Substitutions in a minibinder against a DUF3718 domain-containing protein

The target is a DUF3718 domain-containing protein from Echinimonadaceae, and the sequence used may represent a single domain of it. The site is a largely hydrophobic helical surface bordered by loops bearing charged and polar residues.

Target sequence: MNKVCLTVAAATMGMASVATSTAAMDPYVENALVDICLSSQSNRVHTFKTTVASYRIDMQLVANNVVCNGEDIGSFAAEAGADRTANYIRSKQEGYVEVHDIAQKLAVTVPQA

Starting minibinder, 63 residues: STKERLLALKERMLRAGSKNFSKETVREFRRLQEEYLREGGDDNDPDFHPFKLFYALAANKAQ

Structure prediction before any mutation:
């Protein structure tokens, strides 16, 4: 369970077929979420913010709804040692009620960097 | 015209942001998207890229 990022080369069924309820996991969406997850590991807050802004979504959506390799994106960044980025992400979560009702997050598998 | 209506709704939703995301808007979007696809529309049209990510994240909250 710990290393589910099996990297089966991710060509995992071309993605589209995995998400048959798929409207939510279009290949473009999955690639964007992977990009956002990867940028969170950079420990460069400006780079992370620029990446998120390029996708025209608000940061609170990312901070509260994106799961990277089974971890919320703030924890994902922290585990990579990206403490500045992790702190920034978590500051966006704290202003957002610590939401218990965000049950349906979008999860992506990030290739091992 | 259906693509134009869909794009117009998409832009309204992006401008409104996640805090103003409503169930009525999701239902309207789903109906227009289905109509667009029935007409042979391309769901991977680059015009939809920014909205696809937003909708995926925001619609999860609405549902």

In the starting model, helix 3 of the binder lies across this surface. Binder L53 packs against target A32, L33, Y55 and I57, binder F54 and L57 both meet target I57 and L61, and binder A56 rests on target V29. Around them, binder K52 and E11 form salt bridges with target D26 and R56, respectively.

All structures, and all gains and losses in binding, are estimated by computation rather than measured. Each candidate is made from and compared with the template, meaning the best design so far. Substitutions always refer to the binder.

1. K52R/F54Y gives weaker predicted binding. In the template, K52 pairs with target D26 and F54 lies against target I57 and L61. Arginine keeps the charge and tyrosine keeps the ring, yet the candidate has no reliable modelled position, so its contacts cannot show which change is at fault.

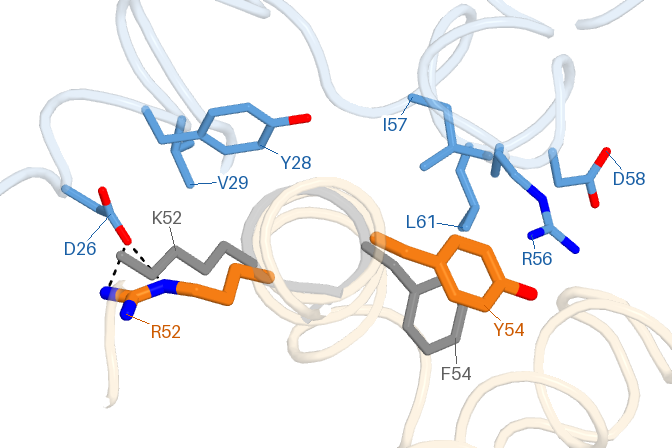
K52R/F54Y near target D26, I57 and L61, with old side chains in gray, new ones in orange and target residues in blue. In every panel, a dashed line is a polar contact in that particular model; the text goes by what most predictions agree on, which may be fewer bonds.

2. With H49L/K52N, computed binding goes down. Binder H49 originally contacts target Y28, and neutral asparagine cannot reproduce the salt bridge from K52 to target D26. The lost charge is a plausible cause, although the new complex is too uncertain to confirm it.

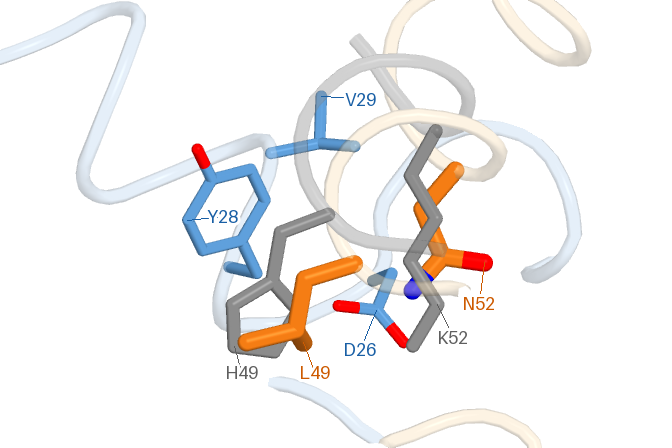
H49L/K52N superimposed on the template's pose, beside target D26, Y28 and V29.

3. K52V/K61F/Q63S is disfavored by the calculation. Binder K61 and Q63 only graze target N65 and Q104, respectively, whereas valine at 52 removes the charged partner of target D26 and suits a helix poorly. No dependable binding mode emerges, and the effects cannot be separated.

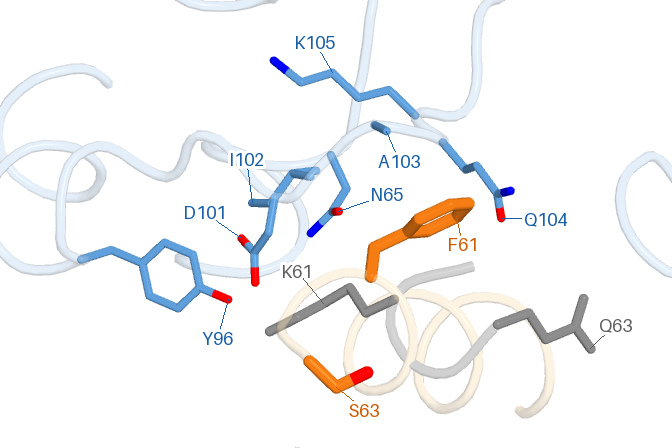
K61F and Q63S overlaid on the template's pose, near target N65 and Q104.

4. S18Y/H49L/A56I weakens predicted binding. In the template, S18 hydrogen-bonds to target D58, H49 meets target Y28, and A56 sits against target V29. Larger side chains at 18 and 56 may crowd these contacts, but the candidate cannot be placed well enough to tell.

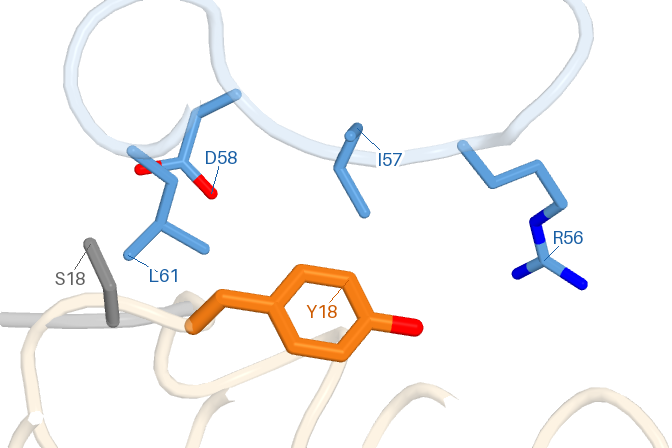
S18Y laid onto the template's pose, with target R56, I57, D58 and L61.

5. K61H alone lowers computed binding. The lysine makes only marginal contact with target N65, yet the histidine candidate has no well-defined position on the target. So light a contact does not account for the loss.

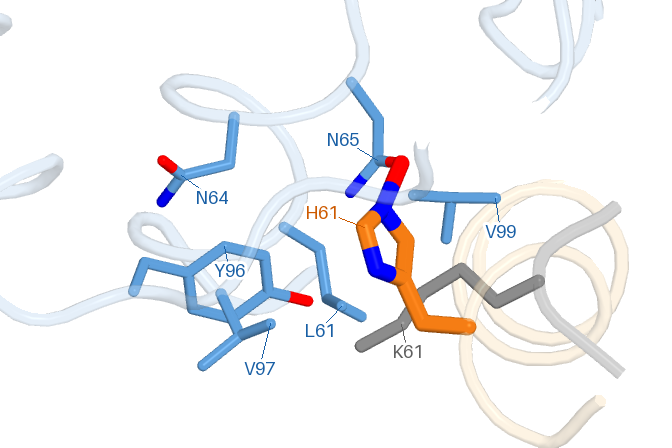
K61H with target L61, N64, N65 and Y96.

6. For H49Q/K52N/N60A, predicted binding is weaker. The substitutions alter the side chain facing target Y28, remove the charge facing target D26, and delete the amide that hydrogen-bonds to the backbone of target Q104. Any of these could contribute, and the resulting interface is unresolved.

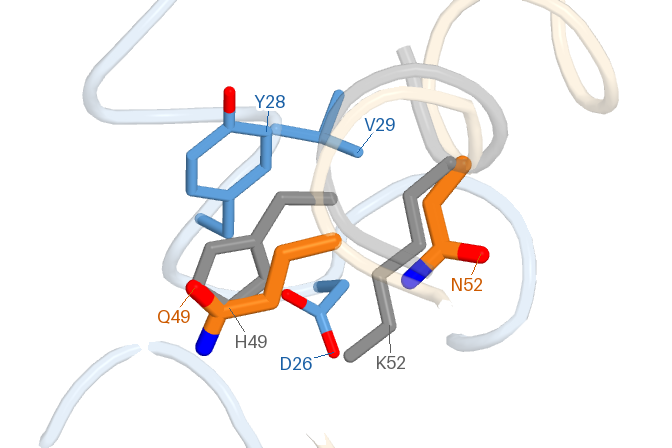
H49Q and K52N superimposed on the template's pose, near target D26 and Y28.

7. S18L is disfavored by the calculation. The binder's loop serine touches target L61 and hydrogen-bonds to target D58, a bond that a leucine side chain cannot make. This may explain the result, though the model offers no trustworthy contacts for the leucine.

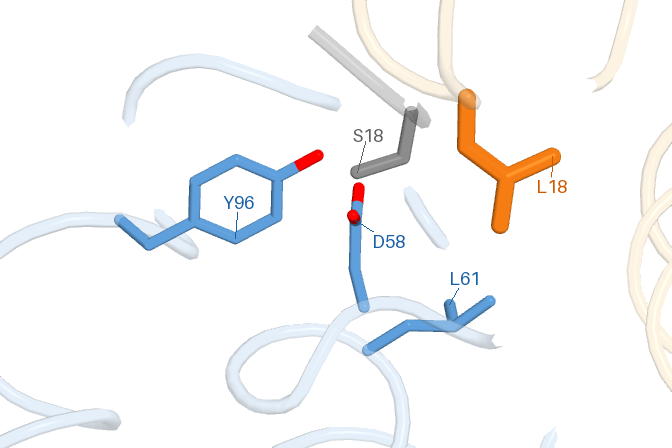
S18L beside target D58, L61 and Y96.

8. F21W/P50A/N60Q gives stronger predicted binding and becomes the template. Binder N60 contacts target Q104 and bonds to its backbone, whereas the longer Q60 lies against target K105 and L106. Alanine at 50 keeps the proline's contact with target R56, and neither aromatic residue at 21 touches the target consistently. The binder also shifts: its D47 replaces E11 as the salt-bridge partner of target R56, and its S18 leaves target D58 and L61. The gain may reflect this reseating and cannot be assigned to one substitution.

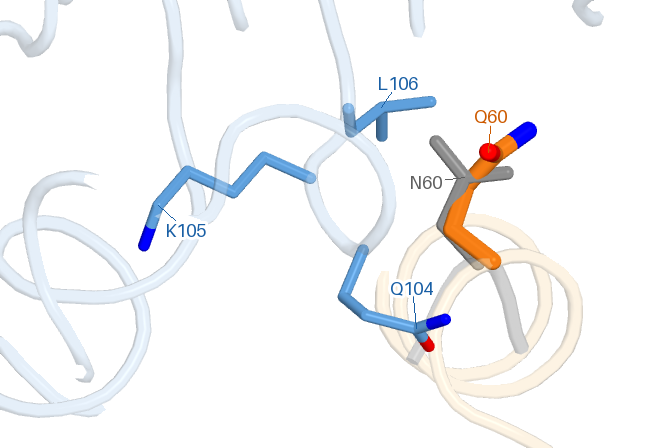
N60Q with target Q104, K105 and L106.

9. With H49L/L57W, computed binding goes down. In the template, H49 contacts target Y28, and L57 nestles among target I57, L61 and L106. Tryptophan may be too large for that hydrophobic space, an inference made without a reliable model of the new complex.

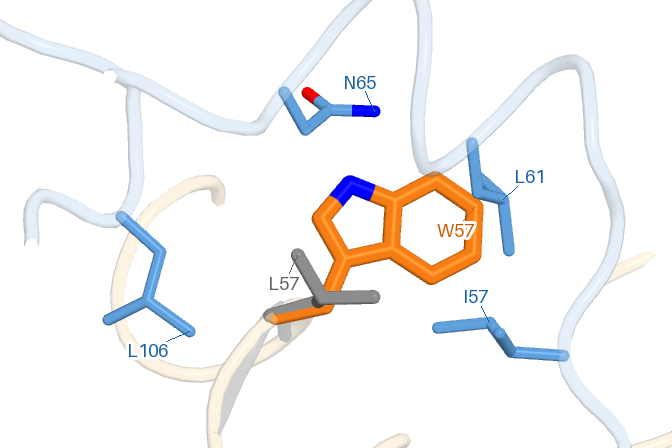
L57W overlaid on the template's pose, among target I57, L61, N65 and L106.

10. H49I/A50V/L53V makes predicted binding much weaker. Binder L53 fits against target V29, L33 and I57, while H49 and A50 meet target Y28 and R56. Every replacement is β-branched, which could destabilize helix 3, and valine at 53 has less reach than leucine. The candidate finds no clear docking position.

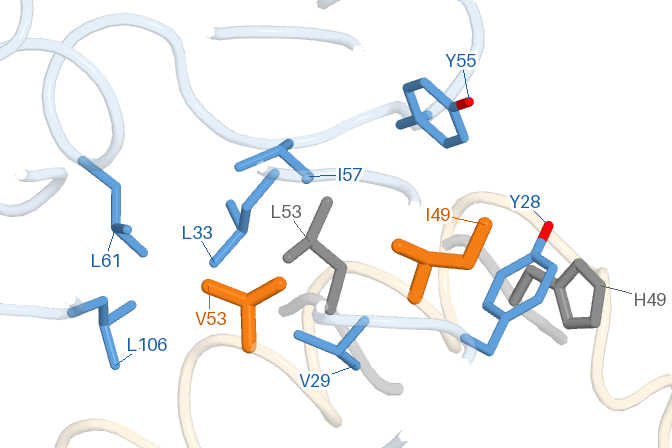
H49I and L53V near target Y28, V29, L33 and I57.

11. P46A/K52E/A56G is strongly disfavored by the calculation. Binder P46 only brushes target R56, but glutamate at 52 would face target D26 with a like charge. Glycine at 56 removes the methyl group resting on target V29 and tends to loosen helices. Repulsion and lost packing are both plausible, although the new contacts cannot be determined.

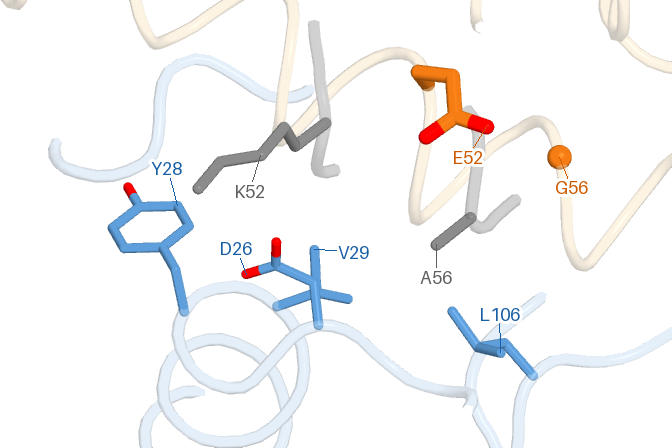
K52E and A56G laid onto the template's pose, near target D26 and V29.

12. With H49L/K61R, computed binding goes up, and both substitutions are carried forward. Leucine at 49 retains the contact with target Y28. Lysine at 61 lies against target N65 and Q104, whereas arginine keeps N65 and forms a salt bridge with target E98, despite the nearby positive charge of target K105. Binder Q60 also gains a hydrogen bond to the backbone of target A103. These polar contacts may underlie the gain, but neither substitution is tested alone. The result suggests that the losses in candidates 2, 4 and 9 need not stem from H49L.

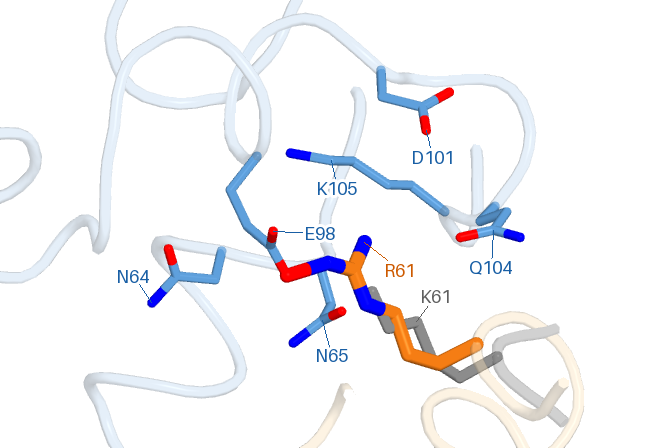
K61R with target N65, E98, Q104 and K105.

13. R61H/Q63H yields weaker predicted binding. Histidine at 61 hydrogen-bonds to target N65 but lacks the salt bridge to target E98, and position 63 loses its faint contact with target Q104. The bond from binder Q60 to target A103 also disappears, and packing around binder L53 and L57 changes. Together with candidate 5, this suggests that a long, positive side chain suits position 61.

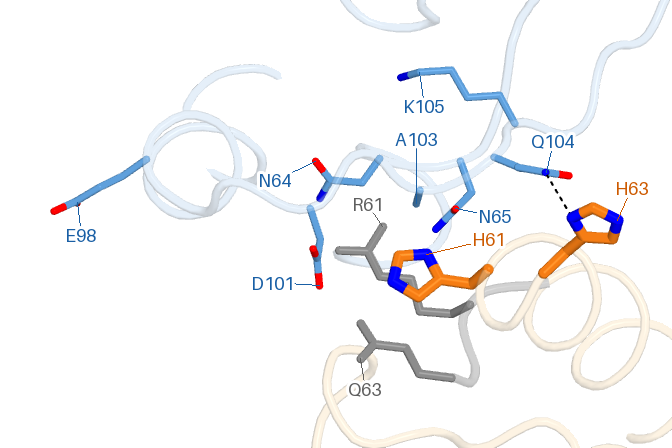
R61H/Q63H near target N65, E98, A103 and Q104.

14. L14V sends computed binding down. This helix 1 leucine lightly touches target D58 and L61, while valine reaches only D58. Reduced hydrophobic contact or valine's lower helix propensity could be responsible.

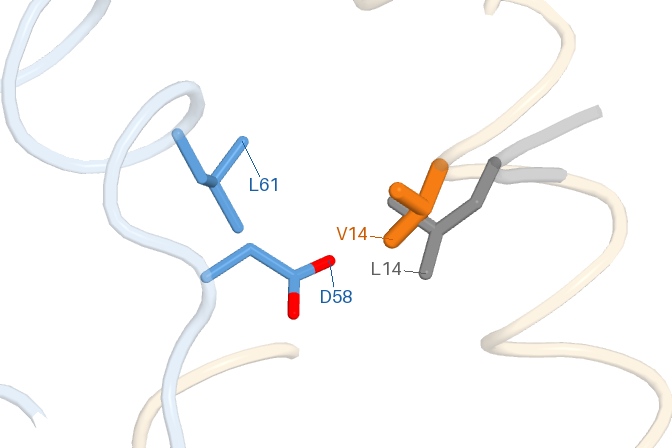
L14V beside target D58 and L61.

15. S18R/Q60Y is disfavored by the calculation. Binder position 18 stays peripheral, trading glancing contacts with target E94 and E98 for others with N64 and N65. Tyrosine at 60 spreads over target Q104, K105 and L106 but lacks glutamine's hydrogen bond to the A103 backbone. Binder L53 moves from target L33 toward A32 and Y55, and binder L57 loses target N65. The added packing apparently fails to offset these losses.

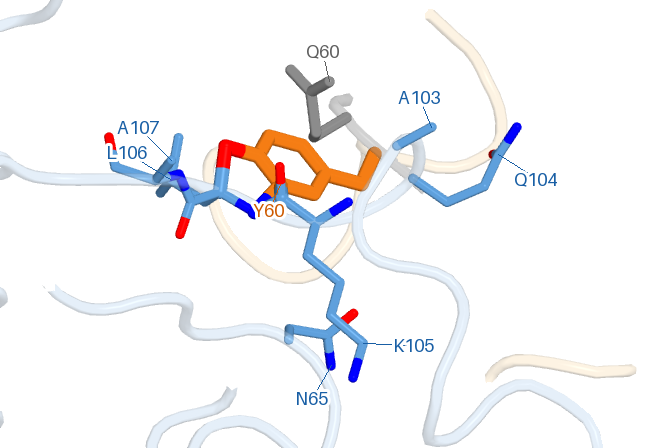
Q60Y with target A103, Q104, K105 and L106.

16. For L53A/A56G, predicted binding is much weaker. Both substitutions remove nonpolar surface from the binder face that covers target V29, L33 and I57. The candidate cannot be positioned with confidence, consistent with a loss of central packing.

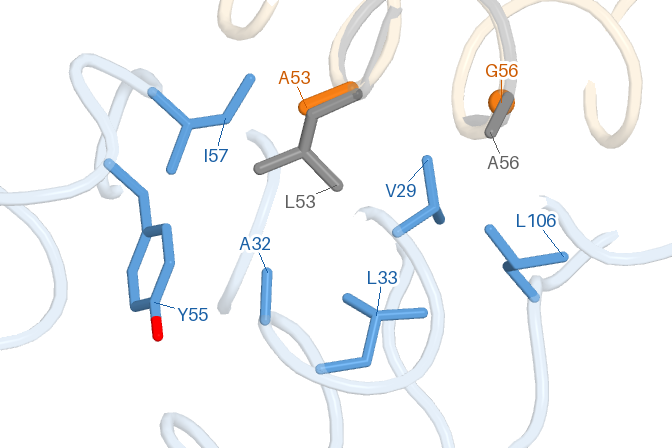
L53A/A56G superimposed on the template's pose, near target V29, A32, L33 and I57.

17. With K52Q/F54I, computed binding goes down sharply. Glutamine lacks the charge that pairs with target D26, and isoleucine replaces the ring lying on target L61. The new interface is undefined. Every candidate that alters binder K52 fares worse, although none changes it alone.

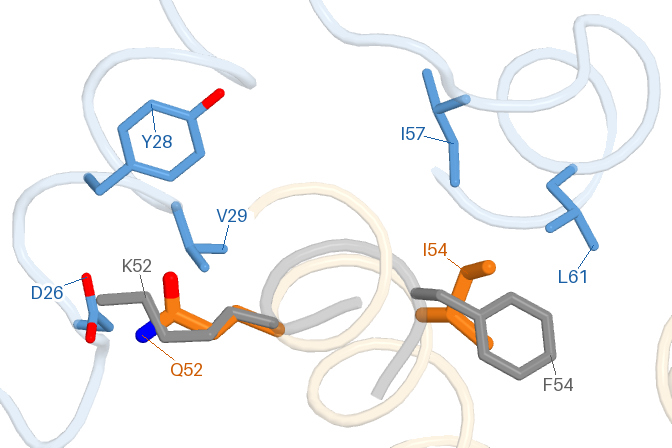
K52Q/F54I overlaid on the template's pose, near target D26, I57 and L61.

18. D43S makes predicted binding much stronger and is carried into the template. Neither aspartate nor serine at this binder loop position has a persistent contact with the target, so direct contacts do not explain the gain. Removing the charge might alter the loop leading into helix 3, but that is conjecture.

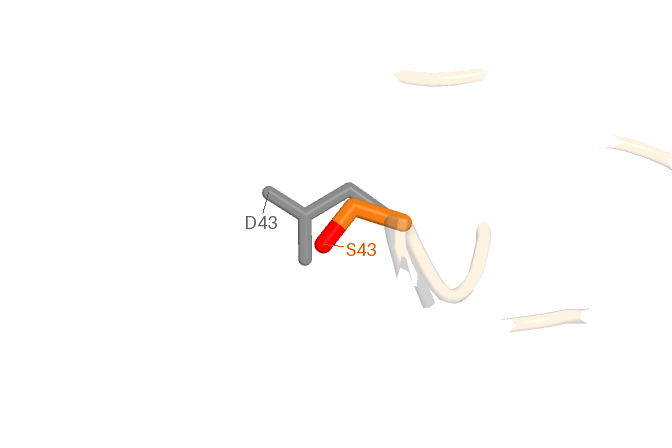
D43S, with no target residue close enough to be drawn.

19. D47W/R61L is strongly disfavored by the calculation. Tryptophan at 47 still touches target R56 but forfeits the salt bridge. In the current template, R61 hydrogen-bonds to target N65 and the N64 backbone and contacts Q104, whereas leucine merely rests on N65. Binder Q60 also loses its hold on target A103 and Q104. Hydrophobic contact appears to be a poor replacement for these polar interactions.

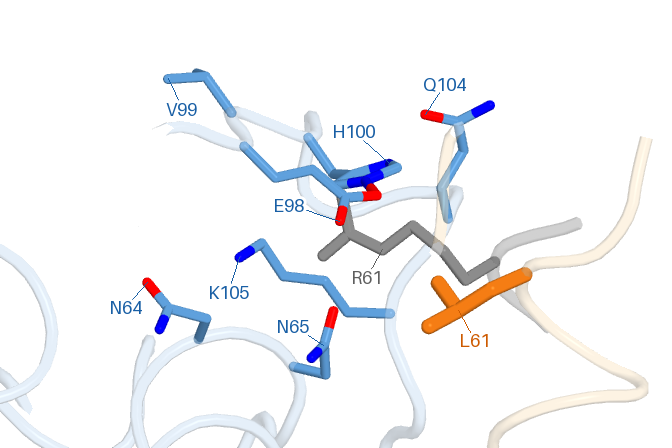
R61L near target N64, N65, E98 and Q104.

The best design is candidate 18, which carries F21W/D43S/H49L/P50A/N60Q/K61R. Its predicted binding is much stronger than that of the starting design, and its interface is modelled with confidence.

Final sequence: STKERLLALKERMLRAGSKNWSKETVREFRRLQEEYLREGGDSNDPDFLAFKLFYALAAQRAQ

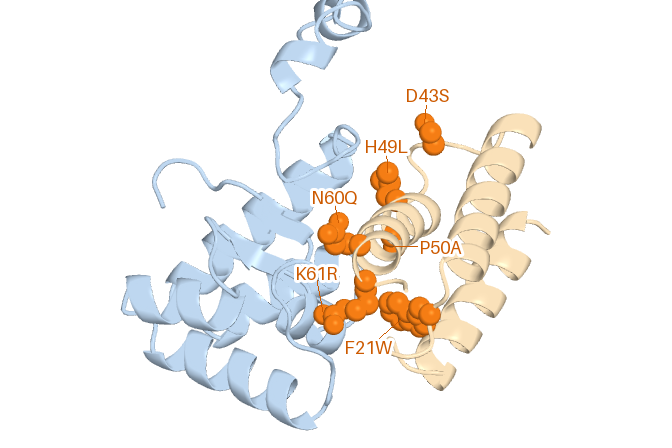
The final complex, with the target in pale blue, the binder in pale orange and side chains that differ from the start as orange spheres.

For this target, the predictions favor a helix with a hydrophobic center and polar edges. At the center, binder L53 covers target V29, A32, L33 and I57, and binder L57 meets target I57, N65 and L106. The small binder A56 sits on target V29, binder F54 and L14 cover target L61, and binder L49 lies on target Y28.

At the edges, the favored design has lysine at 52 opposite target D26 and aspartate at 47 opposite target R56, which binder P46 and A50 also contact. Glutamine at 60 bonds to the backbone of target A103, and arginine at 61 bonds to target N64 and N65. Away from the interface, serine is strongly favored over aspartate at binder position 43.

The predictions argue against histidine at binder position 61 and valine at 14. Less directly, because these changes occur only in combinations, they also argue against shrinking L53 or A56, enlarging L57, adding β-branched residues to helix 3, replacing K52, or trading the polar contacts at binder positions 47, 60 and 61 for packing alone.